# Side-chain swaps in an antibody Fv designed against a VOC domain-containing protein

The target was a VOC domain-containing protein from candidate-phylum bacteria, and the sequence used may represent a single domain of it. The site was largely helical, with an adjoining loop, and mixed hydrophobic side chains with polar and charged ones.

Target sequence: MKSNVAHIYLYVSDLKNSYGFYSKFLTFLDYRETVNKDWGFAFNNGGTSIWFEKARPGYVEKGYHRKRIGLNHLAFRVNSKEEVDKFYTEFLNANEIPTLYETPKPFPEYEEGYYAVYFEDPDRIKLEVAYYP

Starting Fv: VH: QVQLVQSGAEVKKPGASVKVSCKASGYTFTFFYINWVRQAPGQGLEWMGLIDPLSGKTNYAQKLQGRVTMTTDTSTSTAYMELRSLRSDDTAVYYCARGTIYGSADYWGQGTLVTVSS VL: DIQMTQSPSSLSASVGDRVTITCKASQNIKRQLGWYQQKPGKAPKRLIYSANNLLSGVPSRFSGSGSGTEFTLTISNLQPEDFATYYCQQKYSAPHTFGQGTKLEIK

Folding the sequences together gives this model.
């Protein structure tokens, strides 16, 4: 029996801010918008859906923290080192989104040929765009 | 090379409307916002609003709500700003500017002078 | 609306001088502030984003600082081409308001 991740559902602090970020980010990676409602939105790439909803009152003010138990980061795989560099130049740098760890760079300690860039969404959810053989 | 090229200067009478165009090139049009900013003679910069070409959603300065409409045509990579019920104090240079995700105005058009006089 | 107040509104200085322009926001905008230079008859040019990040091609004599509600643009060793009007803009929330401008003139 084989399976894939069908969808991921994230809470965010502000739907408008997150939509502004994720609509551009995910469209750059060839996702399509599939849901856009007052309560949330979603994008799909033909394999995995990513859903977003505003966190309920009382849970927004603590914010997200990647060192708490839960999601550390979310990674998106692309097909080449050149695609990682293109994403950095045409999306991250062009939109003045800071990167983490002085990326893009190789990570041979993970795997030979591994090449990635790390950054944050508006809630500081850590994101990665990576190539690896 | 990112470029924003605007339509030419216009002279209008009070009560008329004006529609300024802004043709973008050198980047993927739907991945960035378009801001509109105006500057009356001898005055500072006034943010008028923005449009997201991907969704068509707009956000207008409250002062202009009801008189301004911003649209795009993604097939021609062109943004439009229409200002209605013109008054003499609408005389200004109107700029379009490409906006980053967080609202920065990184590349600007050359400006379009709109003169409103009786 | 977030109000952006620049000071001074105008300033006279000589080539070689160091000048400081201040921008105050009516509420906390974190570091979401840009600085623009505008010469007569030209569109504005962005110099600095996120309070202190200098764009490529902008001379290093320009620098920005600040966070929260108070921000500064510093121009050291003024050159003839630096005489212009300078604007701050907040991008923290719409409307993305500009300061009223600071005209820097040659003495």
């Amino acid at each position: 029996m084989k399976s894939n991740v069908a969808h991921i559902y994230l809470y965010v602090s502000d739907l408008k801010n997150s939509y502004g970020f994720y609509s551009k980010f995910l469209t750059f990676l060839d996702y399509r918008e599939t849901v856009n409602k007052d309560w949330g939105f979603a994008f799909n790439n033909g394999g995995t859906s990513i859903w977003f909803e505003k966190a309920r009152p009382g849970y927004v003010e603590k914010g997200y923290h990647r060192k708490r138990i839960g999601l550390n980061h979310l990674a998106f795989r692309v097909n080449s080192k050149e695609e990682v560099d293109k994403f950095y130049t045409e999306f991250l740098n062009a939109n003045e989104i800071p990167t983490l760890y002085e990326t893009p760079k190789p990570f041979p300690e993970y795997e030979e040929g591994y090449y990635a860039v790390y950054f944050e969404d508006p809630d500081r959810i850590k994101l990665e765009v990576a190539y690896y053989p | 090379q990112v470029q924003l090229v605007q339509s030419g200067a216009e002279v209008k009478k009070p009560g008329a409307s004006v529609k300024v165009s802004c043709k973008a090139s050198g980047y993927t049009f739907t991945f960035f916002y378009i801001n509109w900013v105006r500057q009356a003679p001898g005055q500072g910069l006034e943010w008028m609003g923005l449009i997201d070409p991907l969704s068509g959603k707009t956000n207008y300065a409250q002062k202009l709500q009801g008189r301004v409409t911003m649209t795009t045509d993604t097939s021609t990579s062109t943004a439009y700003m229409e200002l209605r019920s013109l008054r003499s104090d609408d005389t200004a240079v109107y700029y379009c500017a490409r906006g980053t995700i967080y609202g920065s105005a990184d590349y600007w058009g050359q400006g379009t002078l709109v003169t409103v006089s009786s | 609306d977030i109000q952006m107040t620049q000071s001074p509104s105008s300033l006279s200085a000589s080539v070689g001088d160091r000048v400081t322009i201040t921008c105050k926001a009516s509420q906390n905008i974190k570091r979401q502030l840009g600085w623009y230079q505008q010469k007569p008859g030209k569109a504005p040019k962005r110099l600095i984003y996120s309070a202190n990040n200098l764009l490529s091609g902008v001379p290093s004599r320009f620098s920005g600082s600040g966070s929260g509600t108070e921000f500064t643009l510093t121009i050291s060793n003024l050159q003839p081409e630096d005489f212009a009007t300078y604007y701050c803009q907040q991008k923290y929330s719409a409307p993305h308001t500009f300061g009223q401008g600071t005209k820097l003139e040659i003495k």

All structures and outcomes described here were predicted by computation, and none was measured in an experiment. Residues are numbered sequentially along each chain, not by an antibody scheme.

In the starting model, heavy-chain Thr30, Tyr33, Asp52 and Ile101 gathered around target Lys24, while heavy-chain Phe32, Thr100 and Ile101 met target Asn95. Target Glu96 formed a salt bridge with light-chain Arg46, lay against light-chain Tyr49 and hydrogen-bonded to heavy-chain Ser104. Each mutant was made from, and compared with, the best design at that point, called the parent sequence.

## Heavy-chain Thr28 to Ser

Heavy-chain Thr28 to Ser, when placed in the parent sequence, left predicted binding about where it was. This CDR-H1 threonine had no stable contact with the target, and serine only grazed target Glu90, suggesting that the lost methyl group mattered little. The swap was not kept.

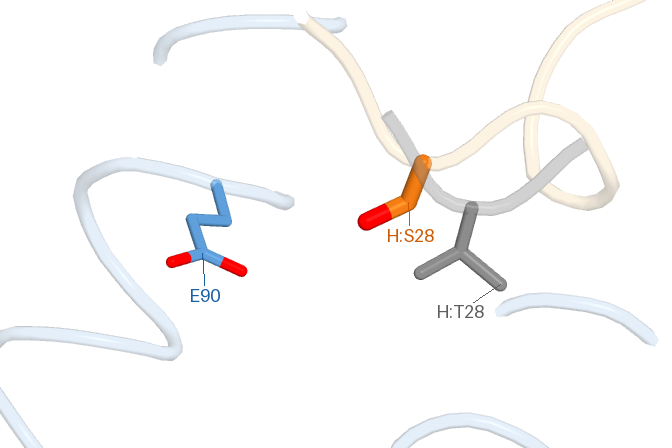
Heavy-chain Thr28 to Ser is shown near target Glu90, with the old side chain in gray, the new one in orange and the target residue in blue. In every panel, a dashed line is a polar contact in that particular model; the text goes by what most predictions agree on, which may be fewer bonds.

## Light-chain Asn52 to Ser

The light-chain Asn52 to Ser mutant was predicted to preserve affinity. Neither side chain engaged the target from this CDR-L2 position, which probably explained why one small polar residue could replace another. The parent sequence was retained.

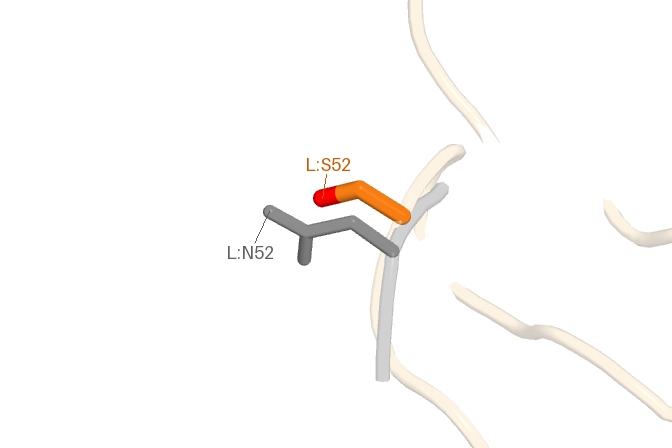
Light-chain Asn52 to Ser is shown, with no target residue near enough to be drawn.

## Heavy-chain Phe31 to Trp

Following the swap of heavy-chain Phe31 to Trp, predicted binding was reduced. Both rings packed against target Thr27 and Phe28 from CDR-H1, so the contacts did not explain the loss, although the larger indole may have fitted less comfortably against the helix. Phenylalanine stayed.

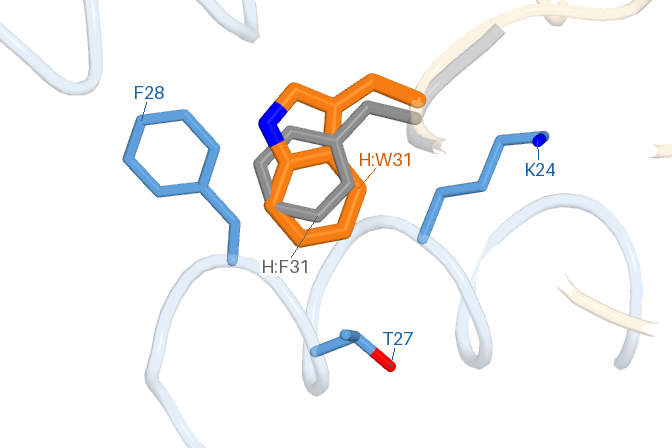
Heavy-chain Phe31 to Trp is shown with target Lys24, Thr27 and Phe28.

## Heavy-chain Ser55 to Phe

Introducing heavy-chain Ser55 to Phe shifted predicted binding sharply for the worse. The CDR-H2 serine had lightly brushed target Tyr19, whereas the mutant could not be placed reliably on the target. A phenyl ring may have been too bulky here, but the uncertain model could not establish that. The swap was discarded.

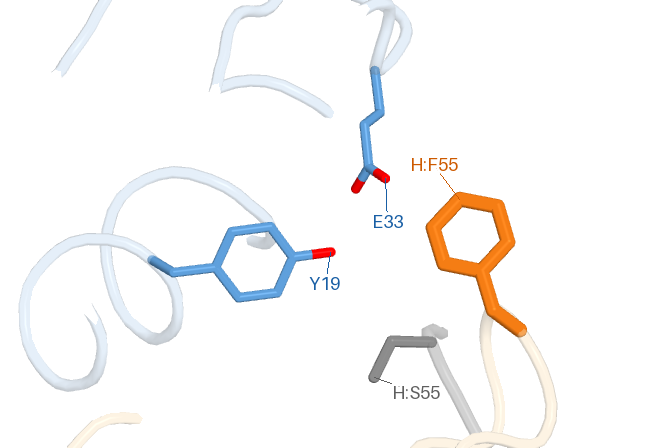
Heavy-chain Ser55 to Phe is shown with target Tyr19 and Glu33.

## Heavy-chain Thr30 to Ser and Asp52 to Ser

The mutant combining heavy-chain Thr30 to Ser and Asp52 to Ser was predicted to have far lower affinity. In the parent sequence, target Lys24 made a hydrogen bond with the backbone of heavy-chain Thr30 and a salt bridge with heavy-chain Asp52. The mutant gave no trustworthy arrangement of the complex. Serine can keep a backbone bond but cannot replace a negative charge, making the salt bridge the likelier loss, though neither swap was tested alone. Both were dropped.

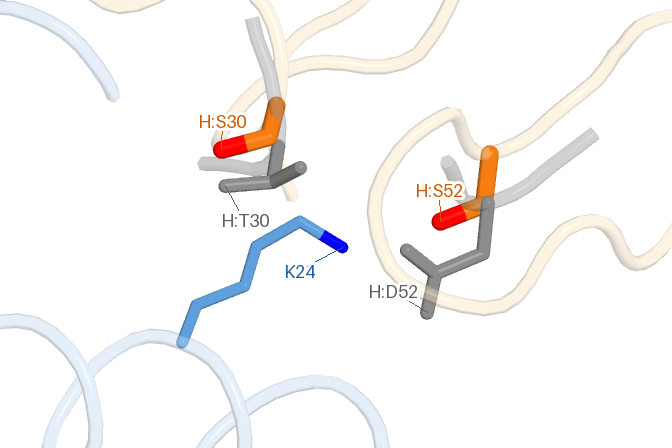
Heavy-chain Thr30 to Ser and Asp52 to Ser are shown with target Lys24.

## Heavy-chain Tyr102 to Leu

After heavy-chain Tyr102 to Leu, computed binding weakened. The CDR-H3 tyrosine had skimmed target Phe21, Asn95, Ile97 and Pro122, while leucine made only a glancing contact with target Glu96. The broad ring may have loosely covered a mostly hydrophobic patch that leucine could not span. Tyrosine was retained.

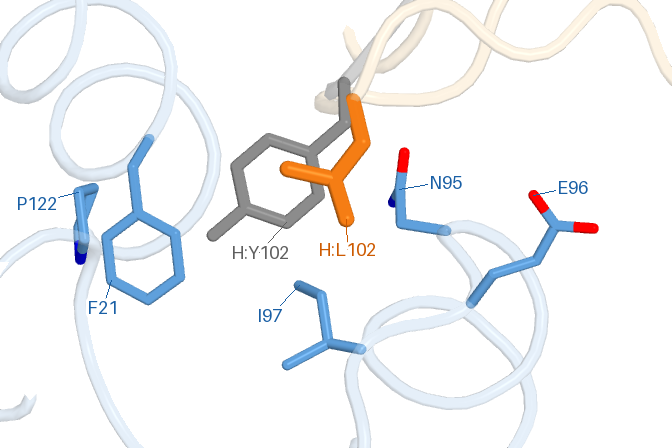
Heavy-chain Tyr102 to Leu is shown with target Phe21, Asn95, Glu96, Ile97 and Pro122.

## Heavy-chain Phe31 to Ile

Placed in the parent sequence, heavy-chain Phe31 to Ile left modelled binding essentially unchanged. Isoleucine kept the packing against target Phe28 and exchanged target Thr27 for Lys24 and Phe91. An aromatic ring therefore seemed dispensable if a compact hydrophobic group took its place. The swap was not carried forward.

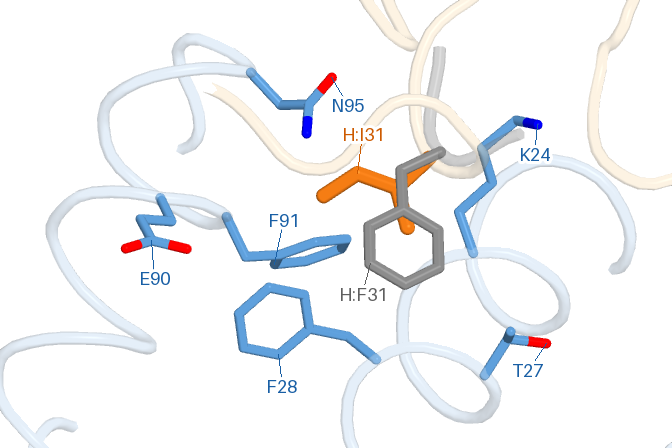
Heavy-chain Phe31 to Ile is shown with target Lys24, Thr27, Phe28, Glu90, Phe91 and Asn95.

## Light-chain Asn53 to Lys and Lys91 to Tyr

The mutant carrying light-chain Asn53 to Lys and Lys91 to Tyr was predicted to have enhanced affinity. Neither position, in CDR-L2 and CDR-L3 respectively, held a persistent target contact before or after, so direct contacts offered no explanation. Relocating a positive charge or altering loop packing might have helped, but neither swap could be credited individually. Both entered the parent sequence.

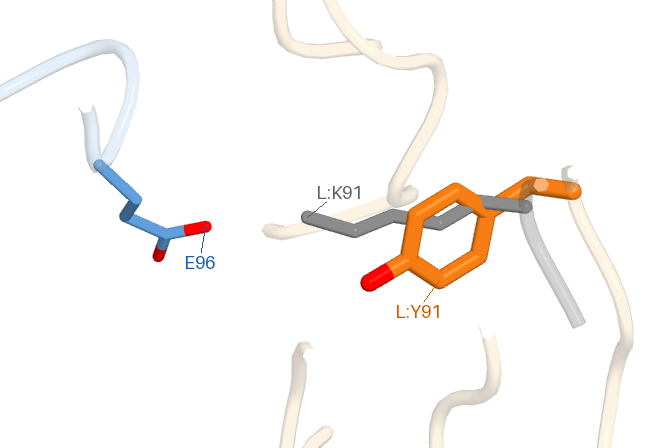
Light-chain Lys91 to Tyr is shown with target Glu96.

## Heavy-chain Thr100 to Ile

Following heavy-chain Thr100 to Ile, predicted binding was greatly reduced. This CDR-H3 threonine had rested against target Asn95, and isoleucine reached target Glu96 as well. Heavy-chain Tyr102 gained packing with target Phe21, Ile97 and Pro122, but heavy-chain Phe31 lost target Thr27 and heavy-chain Leu54 lost target Lys24. A purely hydrophobic side chain probably suited the neighbouring amide and carboxylate poorly, despite the added packing. The swap was rejected.

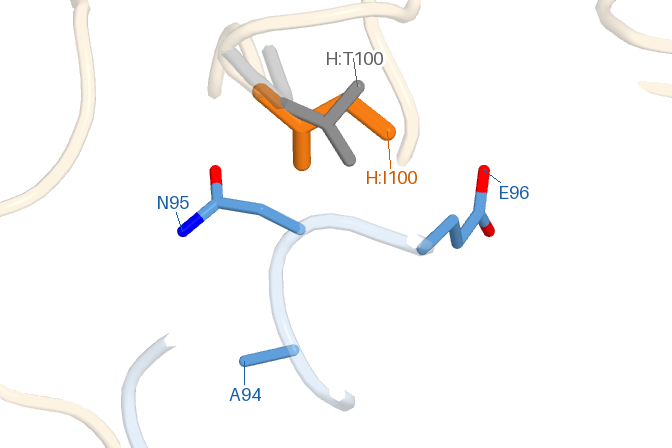
Heavy-chain Thr100 to Ile is shown with target Ala94, Asn95 and Glu96.

## Heavy-chain Phe31 to Met and Leu54 to Trp

Together, heavy-chain Phe31 to Met and Leu54 to Trp shifted predicted binding unfavorably. Methionine kept target Phe28 and traded target Thr27 for Lys24 and Phe91, as the tolerated isoleucine had. In CDR-H2, leucine had lain across target Ser23, Lys24 and Thr27, whereas tryptophan retained only Thr27. This cast suspicion on the tryptophan, although the effects were not separated. Neither swap was kept.

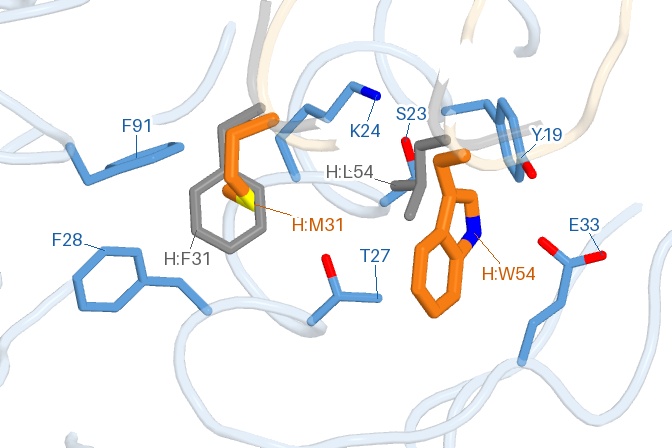
Heavy-chain Phe31 to Met and Leu54 to Trp are shown with target Tyr19, Ser23, Lys24, Thr27, Phe28, Glu33 and Phe91.

## Heavy-chain Thr100 to Asn

Heavy-chain Thr100 to Asn was computed to be affinity-enhancing. Asparagine preserved the packing against target Asn95 and added a hydrogen bond to target Glu96. Elsewhere, heavy-chain Phe31 gained a backbone hydrogen bond to target Asn95, and heavy-chain Lys57 and Tyr102 settled against target Tyr19 and Ile97, respectively. The amide apparently offered the carboxylate a donor that isoleucine lacked and threonine did not position suitably. This mutant became the parent sequence.

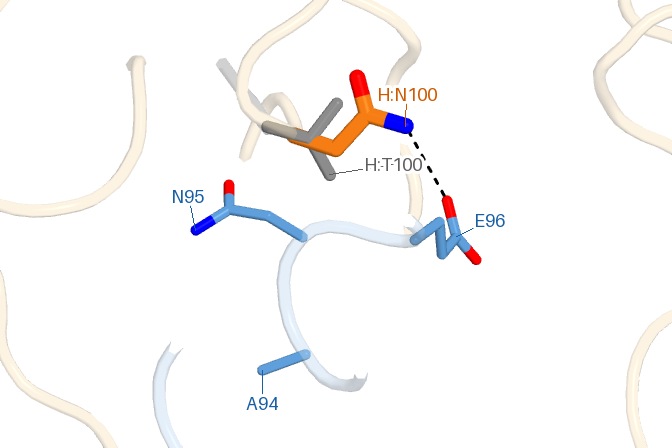
Heavy-chain Thr100 to Asn is shown with target Ala94, Asn95 and Glu96.

## Heavy-chain Ile101 to Val

After heavy-chain Ile101 to Val, modelled binding fell steeply. Like isoleucine, valine contacted target Phe21, Lys24, Phe91, Asn95 and Ile97 and made a backbone hydrogen bond to Asn95. Heavy-chain Asn100 even gained a hydrogen bond to the backbone of target Asn95. However, heavy-chain Phe31 lost its own bond to that residue and its packing with target Thr27, and heavy-chain Leu54 lost target Ser23. The shorter side chain may have underfilled its pocket and unsettled the neighbouring loops. Isoleucine stayed.

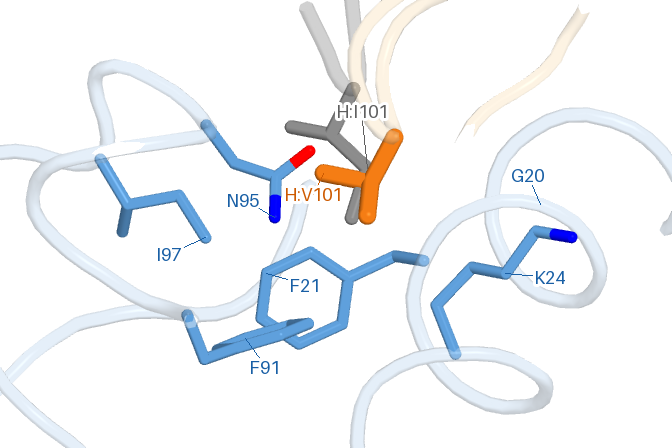
Heavy-chain Ile101 to Val is shown with target Gly20, Phe21, Lys24, Phe91, Asn95 and Ile97.

## Light-chain Leu55 to His

Light-chain Leu55 to His, when placed in the parent sequence, shifted predicted binding favorably. The CDR-L2 leucine had only just reached target Glu96, and histidine made no lasting target contact, although heavy-chain Phe31 gained packing with target Phe91. Local contacts did not explain the benefit, which may have been indirect. The swap was carried forward.

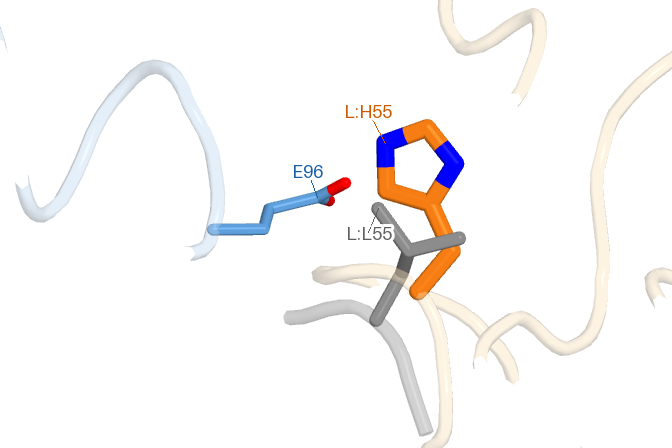
Light-chain Leu55 to His is shown with target Glu96.

## Heavy-chain Gly99 to Ala and Asn100 to Thr

The pairing of heavy-chain Gly99 to Ala with Asn100 to Thr was predicted to be affinity-lowering. Neither glycine nor alanine engaged the target, while threonine kept target Asn95 but lacked the hydrogen bond to target Glu96. Heavy-chain Phe31 also lost target Lys24 and Phe91, and heavy-chain Ile101 lost target Phe91. The result agreed with the earlier preference for asparagine, though alanine may have contributed. Both swaps were set aside.

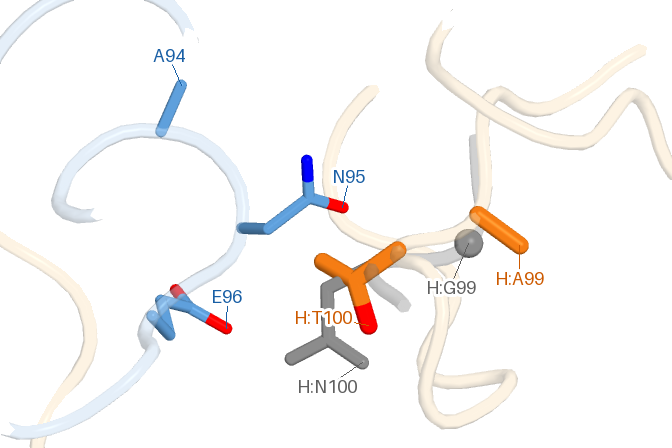
Heavy-chain Gly99 to Ala and Asn100 to Thr are shown with target Ala94, Asn95 and Glu96.

## Heavy-chain Ile101 to Val in the light-chain His55 background

Following heavy-chain Ile101 to Val in the updated parent sequence, predicted binding was reduced. Valine held on to target Phe21, Asn95 and Ile97, including the backbone hydrogen bond, but no longer reached target Lys24 or Phe91. Target Lys24 also lost its hydrogen bond with heavy-chain Thr30 and its packing with heavy-chain Tyr33. The full length of isoleucine again appeared to matter, and it was retained.

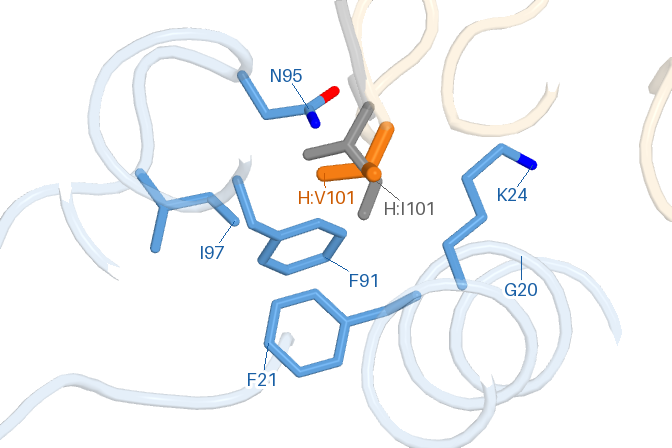
Heavy-chain Ile101 to Val is shown among target Gly20, Phe21, Lys24, Phe91, Asn95 and Ile97.

## The resulting design and the target's preferences

The best design combined heavy-chain Thr100 to Asn with light-chain Asn53 to Lys, Leu55 to His and Lys91 to Tyr. Its predicted binding was far better than that of the starting Fv, and its interface was modelled with confidence.

Final Fv: VH: QVQLVQSGAEVKKPGASVKVSCKASGYTFTFFYINWVRQAPGQGLEWMGLIDPLSGKTNYAQKLQGRVTMTTDTSTSTAYMELRSLRSDDTAVYYCARGNIYGSADYWGQGTLVTVSS VL: DIQMTQSPSSLSASVGDRVTITCKASQNIKRQLGWYQQKPGKAPKRLIYSANKLHSGVPSRFSGSGSGTEFTLTISNLQPEDFATYYCQQYYSAPHTFGQGTKLEIK

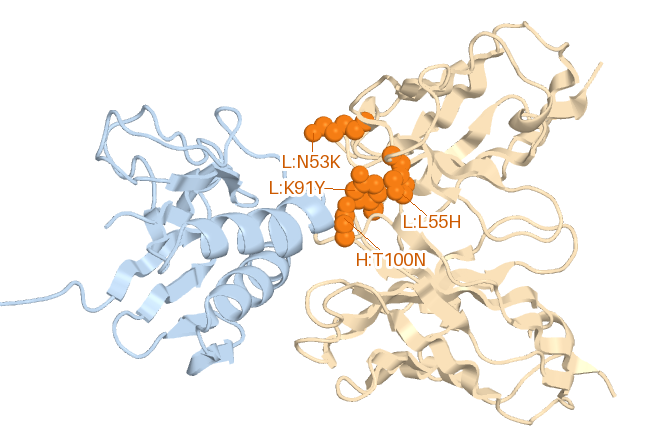
The final complex is shown with the target in pale blue, the Fv in pale orange and the side chains that differ from the start as orange spheres.

The predictions favored an interface centred on heavy-chain Ile101, filling the space among target Phe21, Lys24, Phe91, Asn95 and Ile97. Around it, they favored complementary polar partners: heavy-chain Asn100 and light-chain Arg46 for target Glu96, and probably acidic heavy-chain Asp52 for target Lys24. Heavy-chain Asp106 remained close to target Glu96, a pairing of like charges that was never tested. Heavy-chain position 31 accepted phenylalanine or isoleucine, and position 102 favored tyrosine over leucine. Light-chain His55 and the light-chain Lys53 and Tyr91 pair helped without stable target contacts.

On the heavy chain, the predictions disfavored shortening Ile101, placing hydrophobic isoleucine at position 100, replacing Thr30 and Asp52 together with serine, and adding aromatic bulk at positions 31, 55 and possibly 54.